# Fitting a nanobody to an M15C peptidase from Desulfonema

How does a binder hold a surface that mixes greasy side chains, charges and the exposed backbone of a strand? Hydrophobic groups favor burial, while polar groups need partners to make up for the water they lose. This site on an M15C peptidase from Desulfonema poses both problems to a 123-residue nanobody. All structures here are computed, and every effect on binding is a model's judgment of the interface, not a measurement.

Target sequence, possibly one domain of the protein: MKKKYLIIIIWLVCIVSQNHGFGFQAAGSFEHPVIDSSLTWNQALIKKSGLAAPDDIVKDQVLLTVLYYSFDDKIHQGQIIIHKELAADIKMIFALALKEKFPFQSVIPVSQFDWDDNKSMKANNTSGFNYRNAAGSKSLSQHAFGRAVDINPFLNPYIKNNISLPLGSQYKPGKPGTLSHNSPLVKAFLNLGWIWGGNWKTIKDYQHFQKPRAK

Starting nanobody: QVKLEESGGGSVQAGGSLRLSCAASGHTISDDAVGWFRQVPGKEREGVARILTLVGLPWYADSVRDRFTISQDNAKNTVYLQMNSLKLEDTAIYYCTLLDVYYDVSTGLRRVWGQGTQVTVSS

The two are predicted to dock like this:
């Protein structure tokens, strides 16, 4: 009995020490972030049944690894797919978000949600490229060209006629991870020449930023 | 090929100062984390200071906070570590490192290390 308890105590100490040496060592830090996404190009752009993004559109995309704070107050590493021309803008946005401690729920390519925008939005996932039509339209979304991003969609919903999407979402400006006119991130996007859906008049799309190709 | 060229190490008496330099070639510092780790022989390498160069955001280990200052000079593609009030425990090999924080998987660039420079603090 006494020897068994002594062995168990030593064994628990060894387990805790090993976990502290590895599992607790700076997990969620800049040098050892929580990994939310670490896909290869082929994994991030994996085709699913029915997805038919043209090769010439896909060729213009880049897969960026990004660091961000999340709602657990830890640094995470994720990935976003965006048009190569907009990569510098997106890097600036994520660097500013780190400086301002703006939290993202997750930043994971929509392929991991089976390219389903609704699943991504319900998860509060920040995303870029997704080859799809705009909501309620036969026209391609700017996301289909990698020229739009949605930030924390559950906290920053699409609102039309007092109906919030994703379903169950509610816009509460001033809460962490929400976007409003006073938000440093909104100001940064606008200064970089992006259009914010929160400034639209007929609908509000608080998650949405886009920078269409110049004509 | 990205290369980090370090300088500014050497010997100094306790309480003295040194300035380390880390110049990048083959890459323009823009959206990187640049800084120093240090290593005492037989011990693990530890972070000392870094700067997130895109927004000028510094970080310091607690052991060096208020004694060390990190800065960047974009015109020279160089990052500096000003080390003041040096202590015996600051004796180590200092390695400059550059991390591509916003890693584009198509480039393959992730983290680059300098050759290391010796800093020796004596009483």
């Amino acid at each position: 009995m006494k020897k068994k308890y002594l062995i168990i105590i030593i064994w628990l100490v060894c387990i805790v020490s090993q976990n502290h040496g590895f599992g607790f060592q700076a997990a969620g830090s800049f040098e050892h972030p929580v990994i939310d996404s670490s896909l290869t190009w082929n994994q991030a752009l994996i085709k699913k049944s029915g997805l038919a993004a043209p090769d010439d559109i896909v060729k213009d995309q880049v897969l960026l690894t990004v660091l961000y704070y999340s709602f657990d107050d830890k640094i995470h590493q994720g990935q976003i797919i965006i048009h190569k021309e907009l990569a510098a803008d997106i890097k600036m946005i994520f660097a500013l978000a780190l400086k301002e401690k703006f939290p993202f729920q997750s930043v994971i390519p929509v392929s991991q949600f089976d390219w389903d925008d609704n699943k991504s939005m319900k998860a509060n996932n920040t995303s870029g490229f997704n080859y799809r039509n705009a909501a309620g339209s036969k026209s391609l979304s700017q996301h289909a060209f990698g020229r739009a991003v949605d930030i924390n969609p559950f906290l920053n919903p699409y609102i039309k006629n007092n109906i919030s999407l994703p379903l169950g979402s509610q816009y509460k400006p001033g809460k962490p991870g929400t976007l409003s006119h006073n938000s440093p991130l909104v100001k940064a996007f606008l200064n970089l020449g992006w259009i914010w859906g929160g400034n639209w008049k007929t609908i509000k799309d608080y998650q949405h930023f886009q920078k269409p190709r110049a004509k | 090929q990205v290369k980090l060229e370090e300088s500014g190490g050497g010997s100094v008496q306790a309480g003295g100062s040194l300035r380390l330099s880390c110049a990048a070639s083959g890459h323009t510092i823009s959206d990187d984390a640049v800084g120093w780790f240090r290593q005492v022989p037989g011990k693990e390498r530890e972070g000392v200071a870094r700067i997130l160069t895109l927004v000028g955001l510094p970080w310091y280990a607690d052991s060096v906070r208020d004694r060390f200052t990190i800065s960047q000079d974009n015109a020279k593609n160089t990052v500096y570590l000003q080390m003041n009030s040096l202590k015996l425990e600051d004796t180590a090999i200092y390695y400059c490192t550059l991390l591509d924080v916003y890693y584009d998987v198509s480039t393959g660039l992730r983290r680059v290390w300098g050759q290391g420079t010796q800093v020796t603090v004596s009483s």

Numbering runs sequentially along each chain, without an antibody numbering scheme. At the start, the nanobody's CDR2 loop rests on a target helix bearing Lys91, Ala95 and Lys99. CDR3 runs beside the target strand spanning Val62 to Leu67, and several binder residues meet the target's loop residues Phe30 and Glu31.

Each variant is built on the template, the best design so far, and compared with it. All replacements are in the binder.

## p.Arg50Pro, p.Tyr102Lys, p.Asp104Asn and p.Arg111Lys

Q: Arg50 in CDR2 lies against target Phe30. In CDR3, Tyr102 touches target Val66, Lys91 and Ala95, Asp104 grazes the strand, and Arg111 forms a salt bridge with target Glu31. What happens when all four change?

A: The variant comes out far behind in the prediction, with no reliable docked structure. Proline may distort the binder's backbone, and lysine at 102 would bring charge into largely hydrophobic surroundings, but no single cause is isolated.

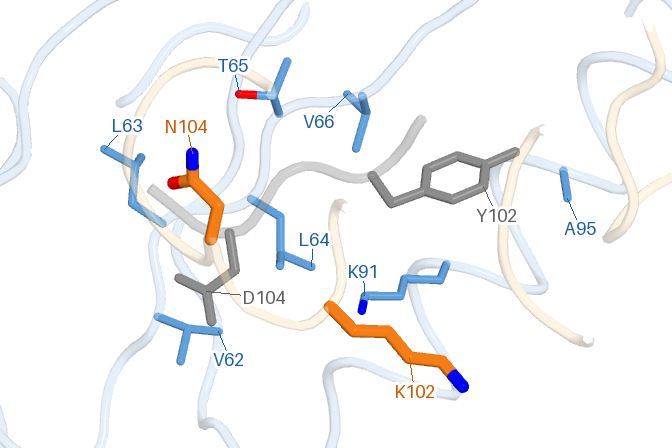
Replacements p.Tyr102Lys and p.Asp104Asn overlaid on the template's pose (old side chains gray, new orange), with target Val62 to Val66, Lys91 and Ala95 in blue. Each close-up shows one of several predicted models, with close polar atoms joined by dashes; a bond that most other predictions lack is treated as absent in the text.

## p.Asp31Gly

Q: Asp31 in CDR1 sits against target Lys91 and forms a salt bridge with it. How does glycine compare?

A: Predicted affinity rises, and this variant becomes the template. Gly31 makes no lasting contact, but Tyr102 now reaches target Phe94 and Tyr103 adds a hydrogen bond to target Thr65. Giving up the salt bridge may let CDR3 settle more closely.

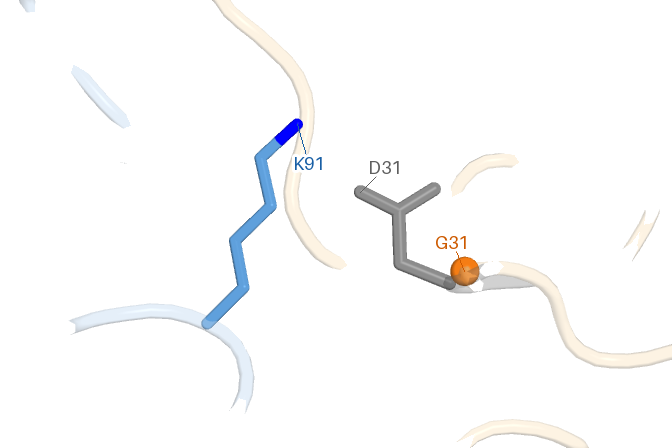
Replacement p.Asp31Gly beside target Lys91.

## p.Arg111Ile

Q: Arg111 pairs with target Glu31. What does an uncharged, branched side chain do here?

A: It is predicted to weaken binding sharply, so the template stays. Ile111 has no stable partner, and the nanobody shifts. Arg50 takes over the salt bridge and Leu57 reaches target Leu98, but Tyr102 loses target Phe94. The original charge pair probably helps set the binding angle.

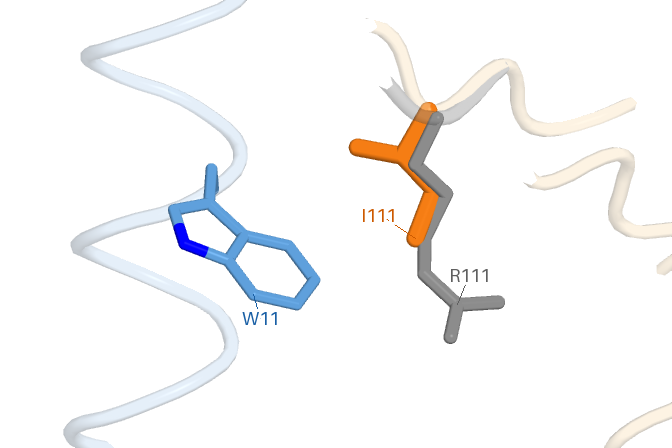
Replacement p.Arg111Ile, with the old binder overlaid on the new pose and target Trp11 drawn.

## p.Ala33Ser, p.Leu99Gln and p.Arg110Lys

Q: Ala33 in CDR1 and Leu99 in CDR3 both touch target Phe30, while Arg110 has no regular partner. How do serine, glutamine and lysine fare?

A: Predicted affinity falls steeply, and the variant is dropped. The pose moves, Ser33 only brushes Phe30, and neither Gln99 nor Lys110 holds a contact. Weaker packing around that aromatic ring is a plausible cause.

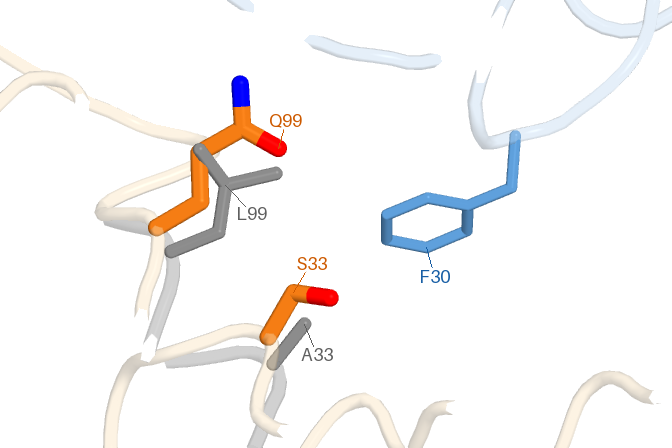
Replacements p.Ala33Ser and p.Leu99Gln near target Phe30.

## p.Ala33Ser, p.Tyr102Phe and p.Leu109Gln

Q: Ala33 touches target Phe30. Tyr102 meets target Val66, Lys91, Phe94 and Ala95, with a backbone hydrogen bond to Lys91, while Leu109 stays off the target. What does this combination do?

A: It is predicted to strengthen binding, and all three replacements enter the template. Ser33 holds Phe30, so serine alone is unlikely to explain the previous variant's result. Phe102 keeps tyrosine's neighbors and adds target Leu67 and Leu98, while Gln109 remains free.

Binder Leu57 also reaches Leu98, although the hydrogen bond from position 102 and the extra one from Tyr103 disappear. A ring without a hydroxyl plausibly suits this greasy pocket between strand and helix, but the credit belongs to the set.

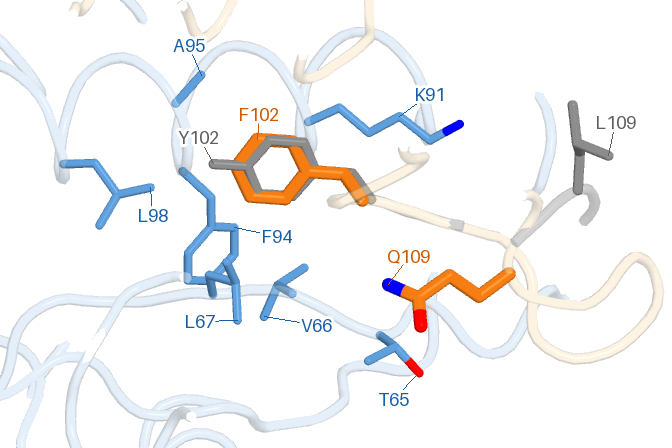
Replacements p.Tyr102Phe and p.Leu109Gln, with target Thr65, Val66, Leu67, Lys91, Phe94, Ala95 and Leu98.

## p.Leu57Met, p.Tyr103Gly, p.Asp104Glu and p.Val105Glu

Q: Leu57 covers target Leu98 and Lys99, and Asp104 touches target Val62. Tyr103 and Val105 pack against target Thr65 and Leu63, respectively, and pair with them backbone to backbone. What follows from replacing all four?

A: The set is predicted to be strongly deleterious and is discarded. No dependable pose emerges. Flexible glycine may loosen the strand pairing, and glutamate at 105 would put charge against a leucine.

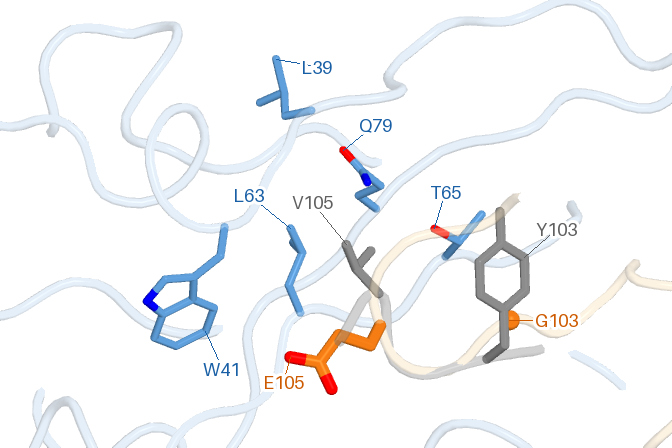
Replacements p.Val105Glu and p.Tyr103Gly overlaid on the template's pose, with target Leu39, Trp41, Leu63, Thr65 and Gln79.

## p.Val105Tyr

Q: Val105 meets target Leu63 through both packing and a backbone hydrogen bond. What happens with an aromatic ring there?

A: The variant lands far behind the template in the prediction. Tyr105 keeps both interactions and even adds target Thr40 and Trp41, so the contacts do not explain the loss. The ring may be too bulky to sit comfortably.

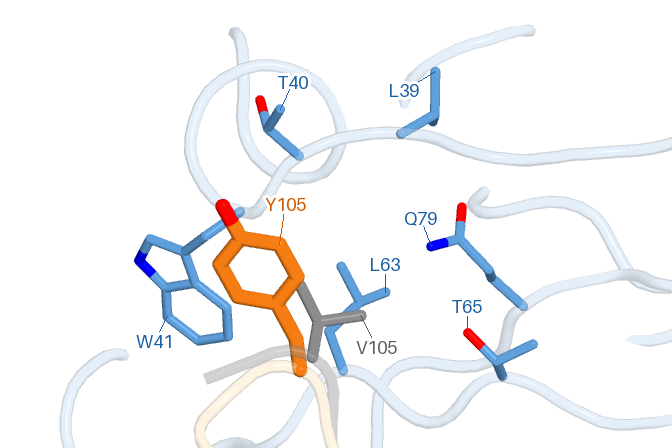
Replacement p.Val105Tyr among target Leu39, Thr40, Trp41, Leu63, Thr65 and Gln79.

## p.Leu52Ile, p.Leu54Gly, p.Leu57Ile and p.Tyr103Leu

Q: On the target helix, binder Leu52 touches Ala95, Leu54 touches Lys91, Met92 and Ala95, and Leu57 touches Leu98 and Lys99. Tyr103 pairs with target Thr65. How does the binder respond to reshaping them?

A: Predicted affinity drops heavily, leaving the template unchanged. The model cannot place this nanobody with confidence. Glycine removes part of the helix's hydrophobic cover and isoleucine alters the shape of the rest, though the change at 103 could also contribute.

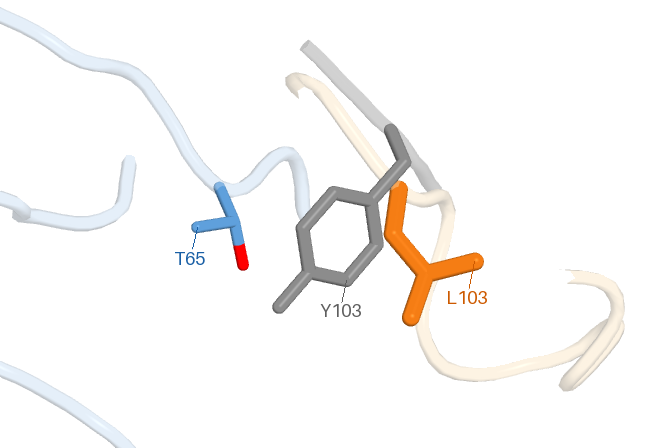
Replacement p.Tyr103Leu beside target Thr65.

## p.Leu52Lys

Q: Leu52 in CDR2 rests on target Ala95. What does lysine do in its place?

A: This lone replacement is predicted to weaken binding greatly and is not kept. The docking becomes uncertain. Alanine's methyl group offers a charge nothing to pair with, so burying lysine there is probably costly.

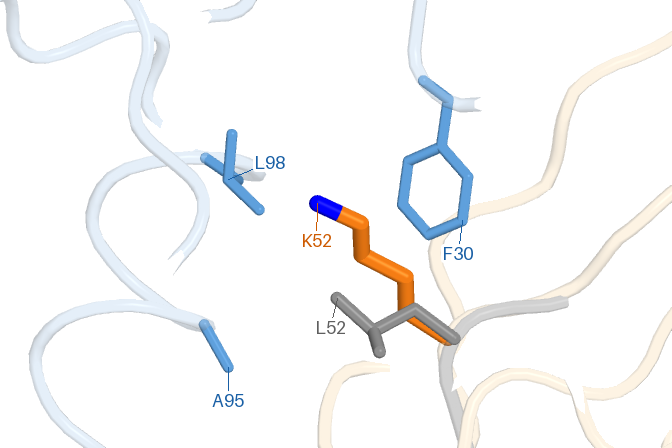
Replacement p.Leu52Lys overlaid on the template's pose, with target Phe30, Ala95 and Leu98.

## p.Tyr103Phe

Q: Tyr103 lies against target Thr65, and their backbones are hydrogen-bonded. Does its hydroxyl matter?

A: Removing it is predicted to be about neutral, and the template keeps tyrosine. Phe103 preserves both the packing and the backbone bond, suggesting that the hydroxyl adds little.

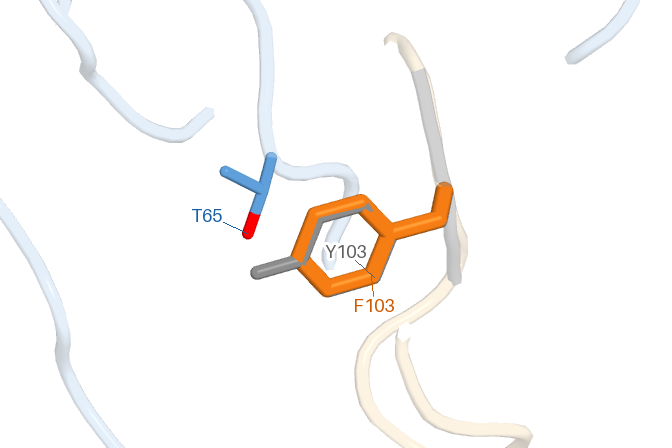
Replacement p.Tyr103Phe beside target Thr65.

## p.Gly56Ser, p.Ser106Glu and p.Arg110Leu

Q: Gly56 in CDR2 and Ser106 and Arg110 in CDR3 make no sustained contact with the target. What happens when they change together?

A: The variant comes out well behind in the prediction and is set aside. Ser56 and Leu110 stay off the target, while Glu106 reaches target Trp41. Phe102 and Tyr103 gain hydrogen bonds to target Lys91 and Thr65, but the salt bridge with target Glu31 passes from Arg111 to Arg50. That swap also accompanies p.Arg111Ile, hinting that Arg50 is a poor stand-in.

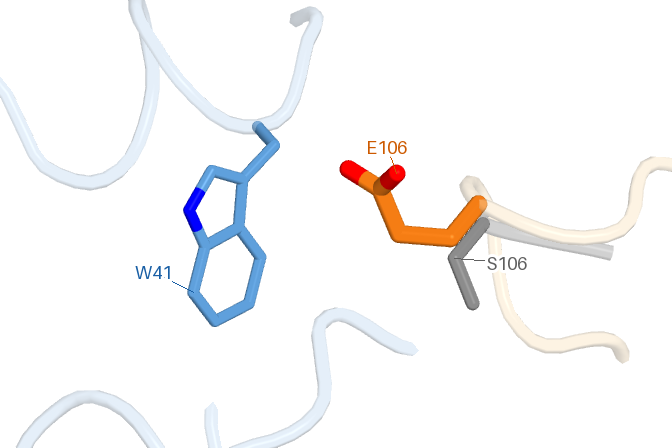
Replacement p.Ser106Glu near target Trp41.

## p.Val105Ile

Q: Val105 packs and pairs with target Leu63. What difference does one more carbon make?

A: Predicted affinity falls, though less than with tyrosine, and valine stays. Ile105 makes the same contacts, so they offer no explanation. Both single replacements are larger than valine, which suggests limited room.

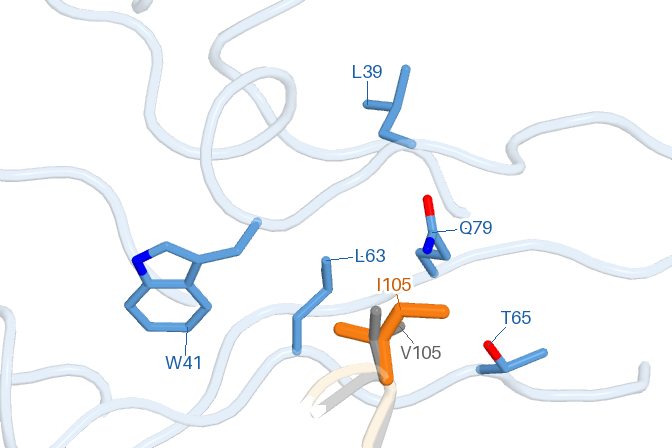
Replacement p.Val105Ile with target Leu39, Trp41, Leu63, Thr65 and Gln79.

## p.Val101Thr, p.Phe102Leu and p.Tyr103Lys

Q: Val101 touches target Phe30 and Leu67, Phe102 fills the pocket between strand and helix, and Tyr103 pairs with target Thr65. How does this stretch take to new side chains?

A: The combination is predicted to be highly deleterious and is not carried forward. It yields no trustworthy pose. Adding a hydroxyl at 101 while removing two aromatic rings probably erodes the hydrophobic center of the interface.

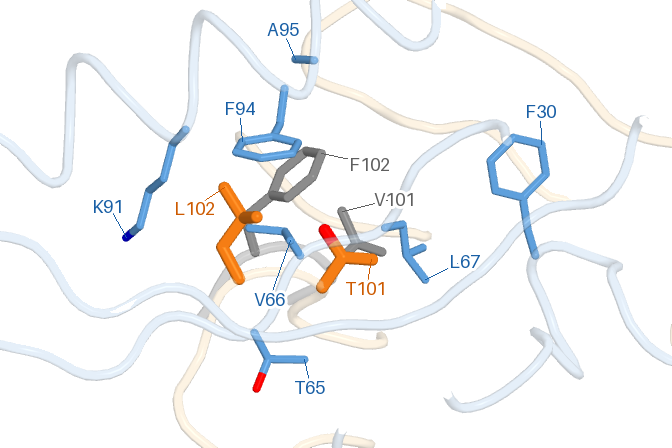
Replacements p.Phe102Leu and p.Val101Thr, with target Phe30, Thr65, Val66, Leu67, Lys91, Phe94 and Ala95.

## p.Ser33Asn, p.Tyr103Arg and p.Asp104Ser

Q: Ser33 touches target Phe30, while Tyr103 and Asp104 meet target Thr65 and Val62, respectively. What do these three replacements bring?

A: They are predicted to weaken binding severely, so the template stands. No convincing complex forms in the model. Asparagine may crowd Phe30, or arginine may support the strand pairing less well than a ring does.

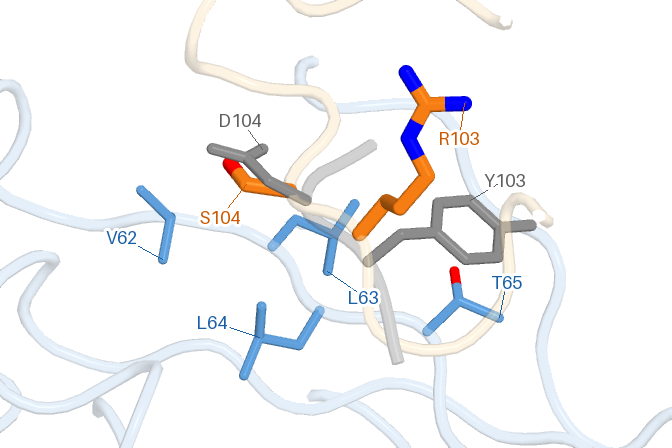
Replacements p.Tyr103Arg and p.Asp104Ser beside target Val62, Leu63, Leu64 and Thr65.

## p.Thr53Val, p.Leu99Met, p.Asp104Glu and p.Ser106Glu

Q: Thr53 in CDR2 and Ser106 lack regular partners. Binder Leu99 now only grazes target Glu31, and Asp104 touches target Val62. How does this set compare?

A: It comes out ahead in the prediction and becomes the template. Met99 packs against target Phe30, Glu104 spans target Val62 and Leu64, and Glu106 meets target Trp41. Val53 stays off the target.

Longer side chains seem to extend the packing, with the glutamates presumably using their methylene groups. Each glutamate also appears in an earlier, discarded variant, so neither guarantees a gain.

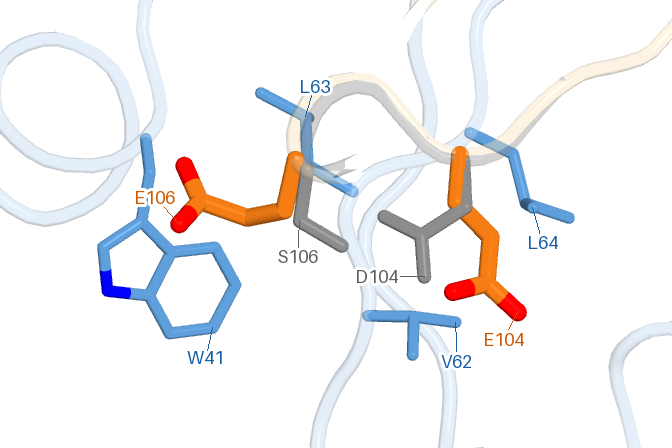
Replacements p.Asp104Glu and p.Ser106Glu with target Trp41, Val62, Leu63 and Leu64.

## p.Arg50Lys, p.Leu54Gln, p.Leu57Val and p.Tyr103Arg

Q: Arg50 touches target Phe30, Leu54 covers target Met92 and Ala95, Leu57 covers target Leu98 and Lys99, and Tyr103 pairs with target Thr65. What happens when these change?

A: Predicted affinity falls a long way, and the template is retained. The pose shifts, Gln54 loses the helix, and Val57 only skims target Phe30 and Leu98. Ser33 and Met99 lose Phe30, and Val55 loses its backbone hydrogen bond to target Lys99.

Arg103 keeps the strand pairing, Lys50 holds Phe30 and bridges to target Glu31, Trp59 reaches Glu31, and Phe102 gains a backbone bond to target Lys91. These apparently cannot offset the lost packing.

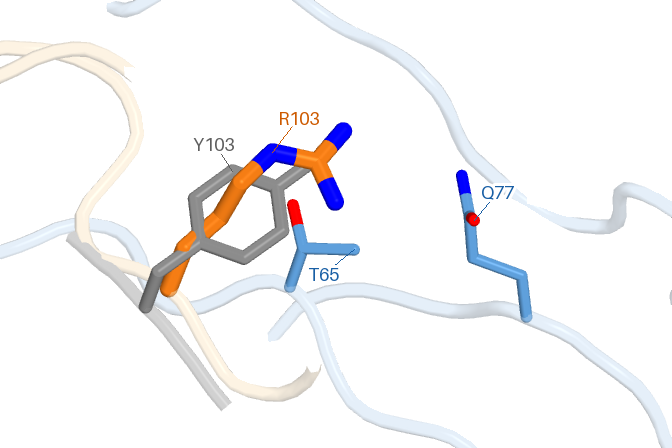
Replacement p.Tyr103Arg with target Thr65 and Gln77.

## The resulting design

The best design overall carries p.Asp31Gly, p.Ala33Ser, p.Thr53Val, p.Leu99Met, p.Tyr102Phe, p.Asp104Glu, p.Ser106Glu and p.Leu109Gln. It comes out far ahead of the starting nanobody in the prediction, with a confidently modelled interface.

Final sequence: QVKLEESGGGSVQAGGSLRLSCAASGHTISGDSVGWFRQVPGKEREGVARILVLVGLPWYADSVRDRFTISQDNAKNTVYLQMNSLKLEDTAIYYCTLMDVFYEVETGQRRVWGQGTQVTVSS

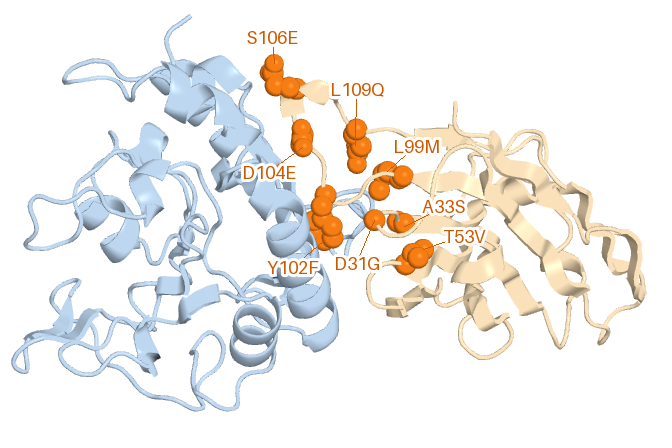
The whole final complex, with the target pale blue, the binder pale orange and side chains that differ from the start as orange spheres.

## What this target wants from a binder

The predictions favor a CDR3 that pairs with the target strand, using an aromatic residue at 103 against Thr65 and a compact valine at 105 against Leu63. The best design places Phe102 in the neighboring hydrophobic pocket and extends the contact with Glu104 and Glu106, though these three are only tested alongside other replacements.

They also favor hydrophobic cover for the target helix, from binder Leu52, Leu54, Val55 and Leu57. Target Phe30 is best enclosed by binder Ser33, Arg50, Met99 and Val101. The favored partner for target Glu31 is Arg111, whereas the salt bridge from binder position 31 to target Lys91 is dispensable.

The predictions argue against lysine at 52, extra bulk at 105 and losing the Arg111 salt bridge. Less directly, they caution against shrinking the helix-facing leucines or making them polar, and against giving up the rings at 102 and 103.